The starting design was a 63-residue minibinder, a helix followed by three strands, modelled against a bacterial HTH ArsR-type domain-containing protein. Its third strand paired with a strand of the target, with its helix lying alongside, while its other strands and loops rested on target helices.

Target sequence: MASNVVQIIRDGEAAHALLQPIRIQILENLAEPGSASSLSPSLGIPRQQVNYHLRELEKAGFVEFVEERKRGNCIERIYRSVADSFVISPETIRGLKPDIEAMRDRSSSDYVVALGSRLIDDLAELRANSEHVPTLAVETSIRFADDASRARFAEELARAAAAIASKYHTESGSSRPYRMVWAVHPEIERRS

Starting design: MSEELRKIVKALAEDLGRDVSEKVFPISRPLEEKNVYELEIFVGDKSYEFLLISKNFRELSLQ

Backbone model:
Amino acid sequence: MASNVVQIIRDGEAAHALLQPIRIQILENLAEPGSASSLSPSLGIPRQQVNYHLRELEKAGFVEFVEERKRGNCIERIYRSVADSFVISPETIRGLKPDIEAMRDRSSSDYVVALGSRLIDDLAELRANSEHVPTLAVETSIRFADDASRARFAEELARAAAAIASKYHTESGSSRPYRMVWAVHPEIERRS
Amino acid sequence: MSEELRKIVKALAEDLGRDVSEKVFPISRPLEEKNVYELEIFVGDKSYEFLLISKNFRELSLQ
């Protein structure tokens, strides 16, 4: 079986059809071809509901029929995901921006914590292997006038980082890649 | 960058009509409730926003 690495979604109706939590969960659980019967236990919803969503995903082009299988008195339809990942294009996103804003992780600190944990683990491994560990560390503090200023700062920093990275980045296979992480968070208020 | 994210970013740059040899700089942000990520890629002086739904993308941020 061959599937695309990524399917690009340019249709707003298809994008809306996909952006339902249960349907995203169905796609995540289709690492291997499956059916409403095989997915129902892990999803925690009735088989009939899973079947409805699979048929809607099929109509929208996100899953495809593989085969029928007889199970007792029923015909079981086996589906597979058409791609490993799905991407909604910029033009389509414009119609979804309020929805995306509502989906943003308000506790985004979990992601920053995950990045910090990975940094610590990677450095520990490099040091344990007696590897030379060239690093760059920059620390500063900033005060923002308001939330809008903080948002503009984030956008400008991303653009500046991209410009600098583009200037130095090389596709040479002999170059060792470096991981770069940028994080901004409120400082801890300490009493002294 | 994971090999999976690299392949996705390269495919998106090609879809935008950009040369595959251009330097590309991705930024990602997870959307917790839906295993969905905001993905912004910078190609030259332009940026493009995508919404990524991927069962494997999460490993970039987790142990």
């Amino acid at each position: 079986m061959a599937s695309n690495v990524v399917q690009i979604i340019r249709d707003g109706e298809a994008a809306h059809a996909l952006l339902q939590p249960i349907r995203i969960q169905i796609l995540e659980n289709l690492a291997e071809p499956g059916s409403a019967s095989s997915l129902s236990p892990s999803l925690g919803i009735p088989r009939q509901q899973v079947n409805y969503h699979l048929r809607e995903l099929e109509k929208a082009g996100f899953v495809e029929f593989v085969e029928e299988r007889k199970r007792g008195n029923c015909i079981e339809r086996i589906y597979r995901s058409v791609a490993d990942s799905f991407v909604i294009s910029p033009e389509t996103i414009r119609g979804l921006k309020p929805d995306i804003e509502a989906m943003r992780d308000r506790s985004s600190s979990d992601y920053v914590v995950a990045l910090g944990s990975r940094l610590i683990d990677d450095l520990a491994e490099l040091r344990a292997n007696s590897e030379h560990v060239p690093t760059l560390a920059v620390e500063t503090s900033i005060r923002f006038a308001d939330d809008a200023s903080r948002a503009r700062f984030a956008e400008e920093l991303a653009r500046a980082a991209a410009a600098i990275a583009s200037k130095y980045h090389t596709e040479s296979g002999s170059s060792r890649p470096y991981r770069m992480v940028w994080a901004v968070h409120p400082e801890i208020e300490r009493r002294s | 960058m994971s090999e999976e994210l690299r392949k996705i970013v390269k495919a998106l740059a090609e879809d935008l009509g950009r040369d595959v040899s251009e330097k590309v700089f991705p930024i990602s942000r997870p959307l917790e409730e839906k295993n969905v990520y905001e993905l912004e890629i910078f190609v030259g002086d332009k940026s493009y926003e995508f919404l990524l739904i991927s069962k494997n993308f999460r490993e970039l941020s987790l142990q």

All structures and effects described here were computed, and none was measured experimentally. Each mutant was made from, and compared with, the best design up to that point, called the template. Residues belong to the binder unless identified as the target's.

Mutant 1 combined Leu12→Lys and Pro30→Glu. Leu12, in the helix, had packed on target Ile8 and Val87, and Pro30, in the first strand, on target Tyr111. The mutant was far inferior by the score. No reliable pose emerged, possibly because both substitutions put charge against largely nonpolar surfaces.

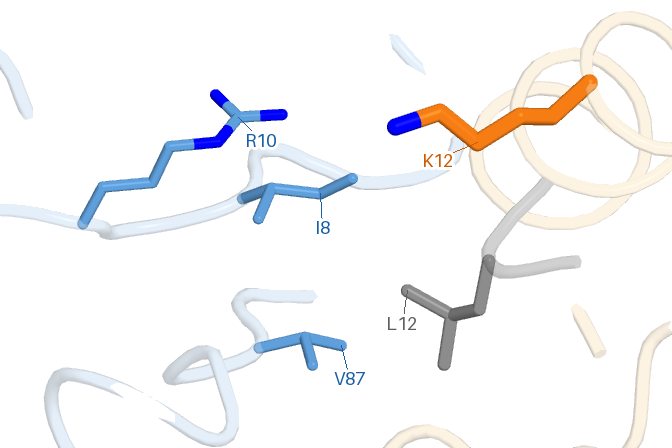
Leu12→Lys near target Ile8, Arg10 and Val87, with the mutant overlaid on the earlier pose (old side chain gray, new one orange, target residues blue). Only one of the repeated predictions is pictured each time, with dashes for its possible hydrogen bonds; the text goes by what most predictions agree on, which may be fewer bonds.

Mutant 2 carried Ser28→Val and Ser61→Met. Ser28 had only grazed target Tyr111, whereas Ser61, in the C-terminal loop, had rested against it. The pair was predicted to be neutral and was not kept. Val28 remained peripheral. Met61 added packing on target Ala114 and a backbone hydrogen bond to target Arg118, without evident benefit.

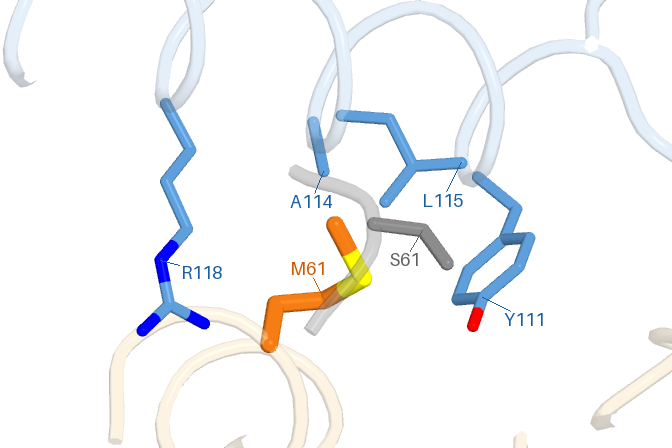
Ser61→Met with target Tyr111, Ala114, Leu115 and Arg118, the old binder overlaid on the new pose.

Mutant 3 introduced Phe42→Leu and Leu52→Ile. Phe42, in the second strand, had lain on target Arg159 and Ala162, and Leu52 had scarcely met target residues 85–87. This was a poorer predicted binder. Its placement was uncertain, so neither the lost ring nor the altered branching could be singled out.

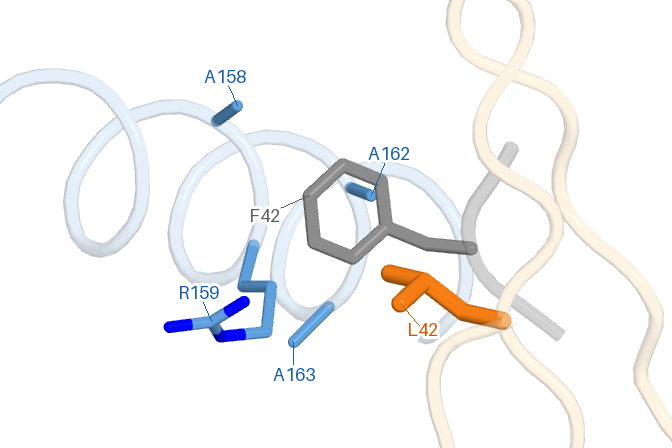
Phe42→Leu beside target Ala158, Arg159, Ala162 and Ala163.

Mutant 4 carried Phe50→Met, at a third-strand position that had covered target Val87, Ser89 and Pro90. It outperformed the starting design in silico and became the template. Met50 retained target Val87 and Pro90, while in the helix binder Ile8 gained target Val6 and Val87, and Ala11 gained target Ile8, which Asp15 lost. A slimmer, more flexible side chain may have let the helix settle closer.

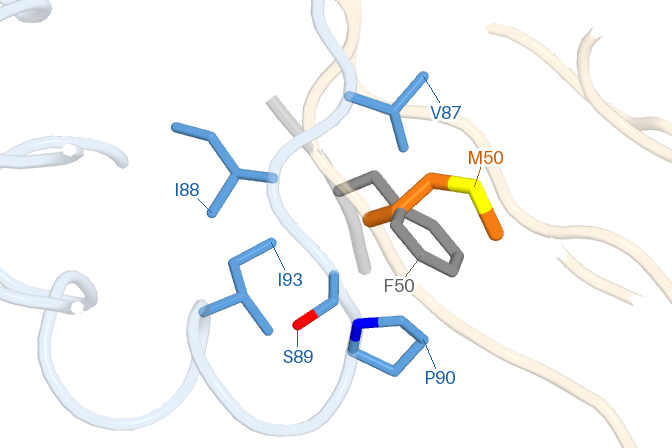
Phe50→Met with target Val87, Ser89, Pro90 and Ile93.

Mutant 5 paired Val36→Ala with Glu49→Ile. Val36, in the second strand, had packed on target Ile24, and Glu49, in the third, had formed a salt bridge with target Arg159. The combination was predicted to be strongly deleterious. The complex could not be modelled reliably, plausibly through loss of the nonpolar bulk, the charge pair or both.

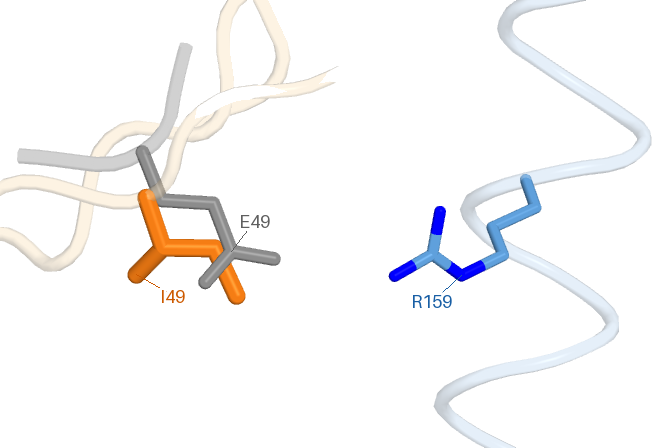
Glu49→Ile near target Arg159.

Mutant 6 contained two loop substitutions, Leu31→Arg and Asn56→Arg. Leu31 had leaned on target Met103 and Arg104, while Asn56 had no persistent partner. The mutant was predicted to bind much more weakly. No dependable pose was found. Repulsion between Arg31 and target Arg104 was a possible cause, although Arg56 could not be excluded.

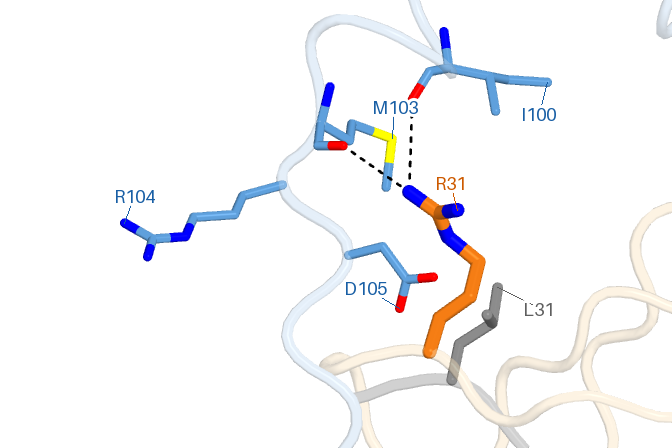
Leu31→Arg near target Ile100, Met103, Arg104 and Asp105.

Mutant 7 combined Lys7→Asn and Leu31→Tyr. In the template, helix residue Lys7 had touched target Asn4, and Leu31 had lain against target Met103 and Arg104. It underperformed in silico. Tyr31 kept the leucine's partners, but Asn7 lay on target Val5, Leu12 lost target Ile8 and Val87, and binder Ile8 lost target Val6. Looser helix packing may therefore have accounted for the decline.

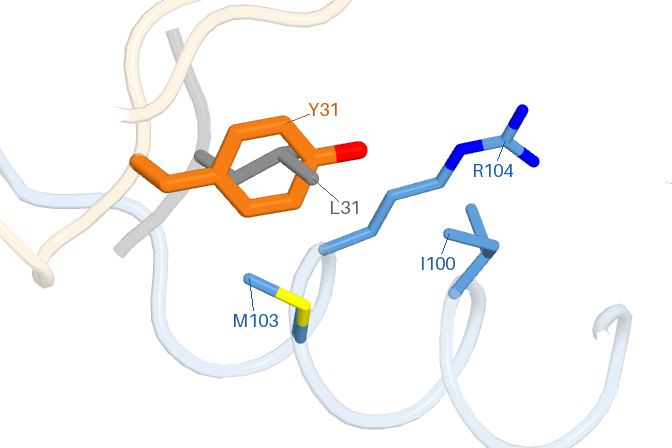
Leu31→Tyr with target Ile100, Met103 and Arg104.

Mutant 8 carried Ile53→Val in the third strand, where the isoleucine had packed on target Leu18 and hydrogen-bonded, backbone to backbone, with target Phe86. The substitution was predicted to be deleterious. Val53 preserved the strand pairing but no longer reached target Leu18, suggesting that a single additional carbon mattered at this hydrophobic site.

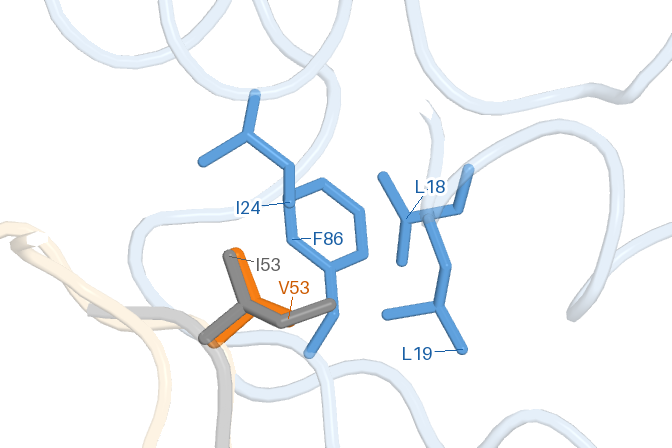
Ile53→Val with target Leu18, Leu19, Ile24 and Phe86.

Mutant 9 introduced Glu32→Lys and Asn35→Gly in the loop between the first two strands. Glu32 had only brushed target Met103, Asp105 and nearby residues, and Asn35 had been marginally in contact with target Glu28. Superior by the score, this mutant became the template. Lys32 packed along target residues 103–105 and made a main-chain hydrogen bond with target Met103, while the Gly35 backbone bonded to target Glu28. Replacing an acid near target Asp105 and adding glycine's flexibility may both have helped seat the loop.

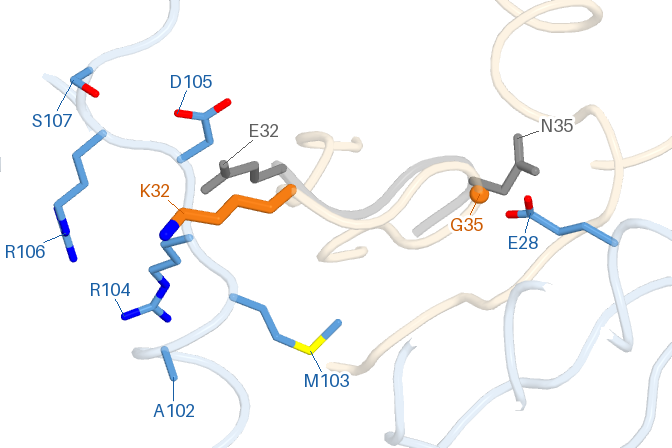
Glu32→Lys and Asn35→Gly with target Glu28, Met103, Arg104 and Asp105.

Mutant 10 paired Pro30→Tyr with Ile53→Gln. Pro30 had sat on target Tyr111, and Ile53 on target Leu18 within the strand pairing. The result was a much poorer predicted binder. It had no well-defined pose. A polar amide probably fitted badly where even valine had fallen short, though losing the rigid proline may also have contributed.

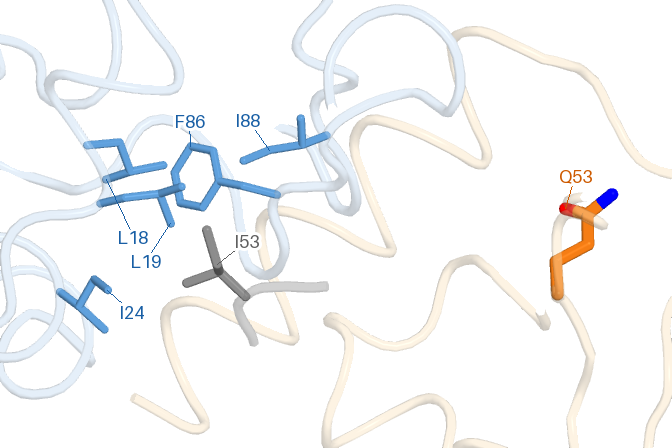
Ile53→Gln near target Leu18, Leu19, Ile24, Phe86 and Ile88, the mutant overlaid on the earlier pose.

Mutant 11 carried Lys23→Ala and Phe42→Ala. Loop residue Lys23 had hydrogen-bonded to the backbone of target Lys167 and His169, and Phe42 had covered target Arg159 and Ala162. Binding was predicted to be weaker. Neither alanine kept a consistent contact, and Phe25 lost target Ala162, suggesting a slacker hold on that target helix.

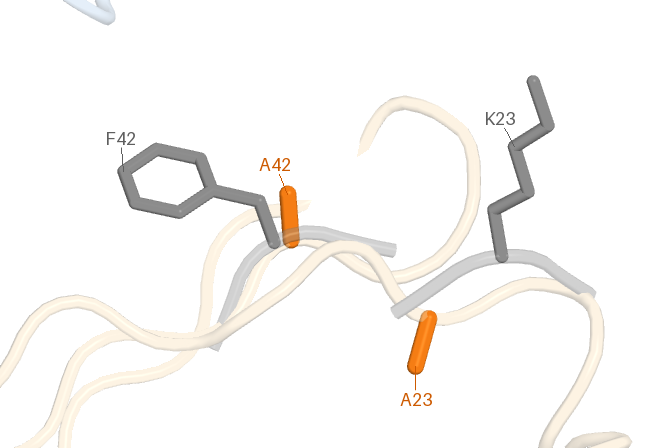
Lys23→Ala and Phe42→Ala, the old binder overlaid on the new pose, with no target residue close enough to be drawn.

Mutant 12 combined Leu12→Phe and Leu31→Tyr. Leu12 had packed on target Ile8 and Val87, and Leu31 on target Met103 and Arg104. The mutant underperformed severely in silico. Its binding mode was unresolved. Since Tyr31 had been compatible with a pose in mutant 7, crowding by Phe12 was the likelier cause, although the templates differed.

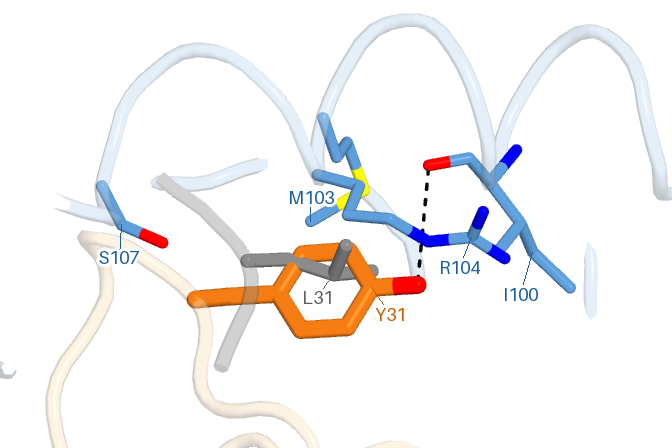
Leu31→Tyr near target Ile100, Met103, Arg104 and Ser107.

Mutant 13 carried Lys55→Pro, just beyond the third strand. The lysine had touched target Glu28 and Ala31 and formed a salt bridge with target Asp84. The score was essentially unchanged, and the template was retained. Pro55 lay on target Leu27 and Glu28, and Ile53 gained target Leu19 and Phe86, so new packing may have offset the lost charge pair.

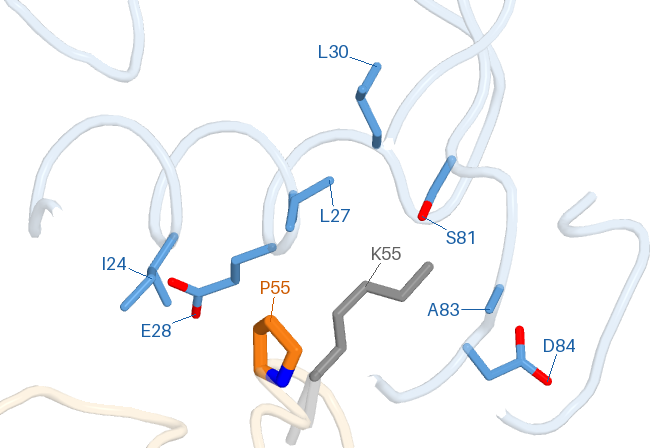
Lys55→Pro with target Ile24, Leu27, Glu28 and Asp84.

Mutant 14 introduced Glu38→Lys in the second strand, where the glutamate had packed on target Ile100 and formed a salt bridge with target Arg104. This substitution alone was predicted to be highly deleterious. No convincing pose remained, most likely because an attraction to the arginine had become a repulsion.

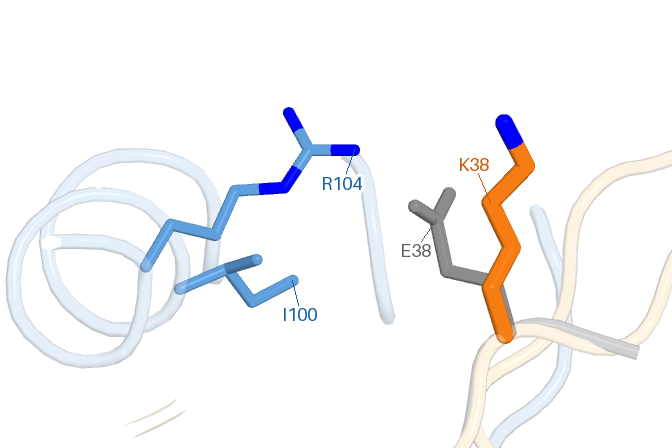
Glu38→Lys near target Ile100 and Arg104.

Mutant 15 contained Glu4→Tyr and Ala11→Ile, both in the helix. Glu4 had hydrogen-bonded to target Ser85, and Ala11 had made no lasting contact. The mutant was predicted to bind more tightly and was adopted as the template. Tyr4 kept the hydrogen bond while packing on target Val5 and Asp84, and Ile11 reached target Val5 and Val6. Together, the larger side chains probably covered the target's nonpolar N-terminal segment more fully.

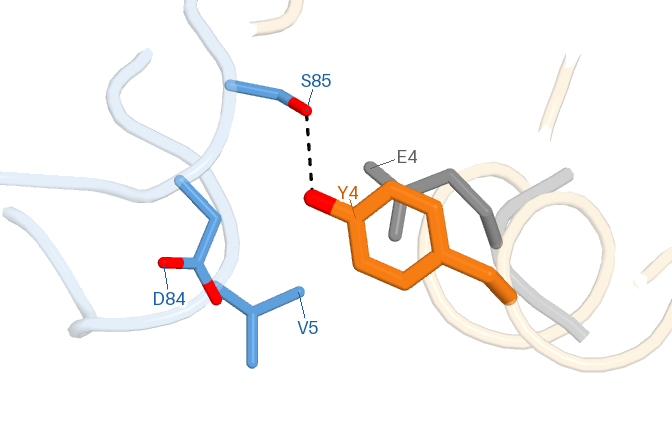
Glu4→Tyr with target Val5, Asp84 and Ser85.

Mutant 16 carried Phe25→Val, at a first-strand position that had spanned target Ala162, Ala165, Ser166 and His169. Its predicted effect was neutral, and it was not carried forward. Val25 lost target His169 but kept the other partners, implying that a smaller hydrophobic group sufficed.

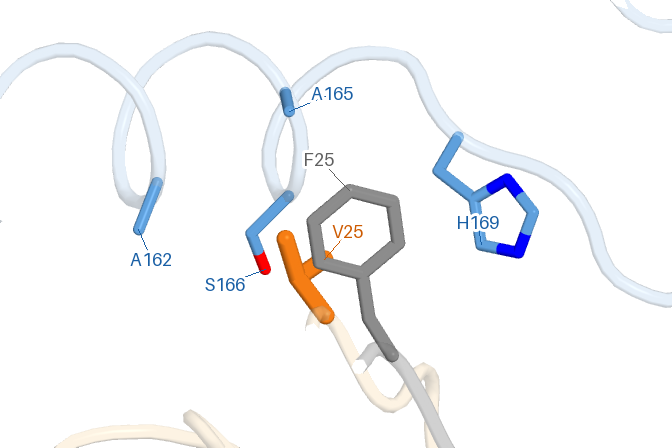
Phe25→Val with target Ala162, Ala165, Ser166 and His169.

Mutant 17 paired Glu33→Ile with Lys55→Pro. Loop residue Glu33 had touched target Pro21. In this template, Lys55 had packed on target Ser81 and Asp84 and hydrogen-bonded to the backbone of target Leu30 and Asp84. The pair was predicted to be beneficial and was kept. Ile33 contacted target Pro21, Ile24 and Met103, Pro55 lay on target Ile24, Leu27 and Glu28, and Ile53 also reached target Ile24. Because Pro55 alone had been neutral on an earlier template, the gain probably came from hydrophobic Ile33, or from the two acting together around target Ile24.

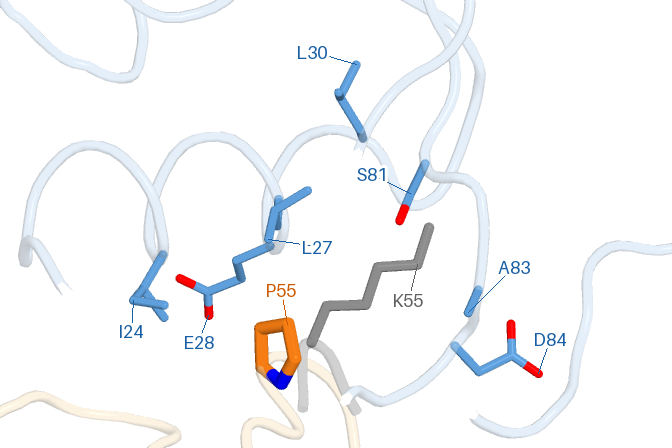
Lys55→Pro with target Ile24, Leu27, Glu28 and Asp84.

Mutant 17 was the best design overall, a far better predicted binder than the start, and its interface was modelled with confidence. It retained Glu4→Tyr, Ala11→Ile, Glu32→Lys, Glu33→Ile, Asn35→Gly, Phe50→Met and Lys55→Pro.

Final design: MSEYLRKIVKILAEDLGRDVSEKVFPISRPLKIKGVYELEIFVGDKSYEMLLISPNFRELSLQ

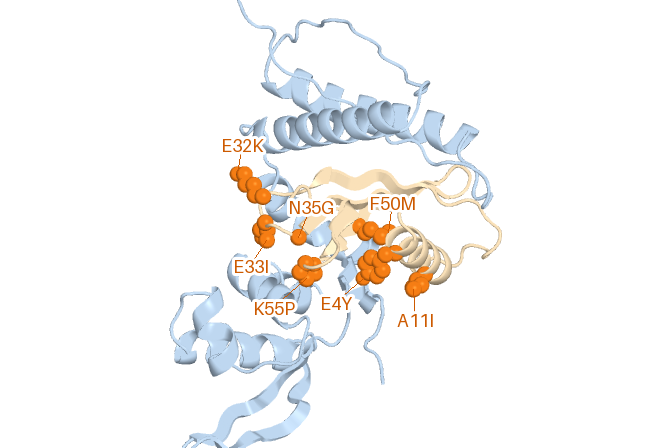
The final complex, with the target pale blue, the binder pale orange and side chains differing from the start as orange spheres.

The predictions favored a binder whose third strand paired with target Phe86 and Ile88 through Ile53 and Leu51, with both side chains filling the hydrophobic surface around target Leu18 and Leu19. Methionine was preferred to phenylalanine at position 50. Beside it, the favored helix presented Tyr4, Ile11 and Leu12 to the target's N-terminal segment and Val87. The preferred loops placed Leu31 and Lys32 along target residues 103–105, glycine at position 35, and Ile33 and Pro55 around target Ile24. Acidic side chains faced the target's arginines, most clearly Glu38 at target Arg104 and, less certainly, Glu49 at target Arg159. Position 25 accepted a smaller hydrophobic residue, and extra packing at position 61 brought no evident gain.

The clearest changes to avoid, according to the predictions, were a positive charge at position 38 and a shorter side chain at position 53. Substitutions tested only in pairs also argued, more tentatively, against charge or aromatic bulk at positions 12, 30 and 31, a polar residue at 53, and trimming Lys23, Val36 or Phe42.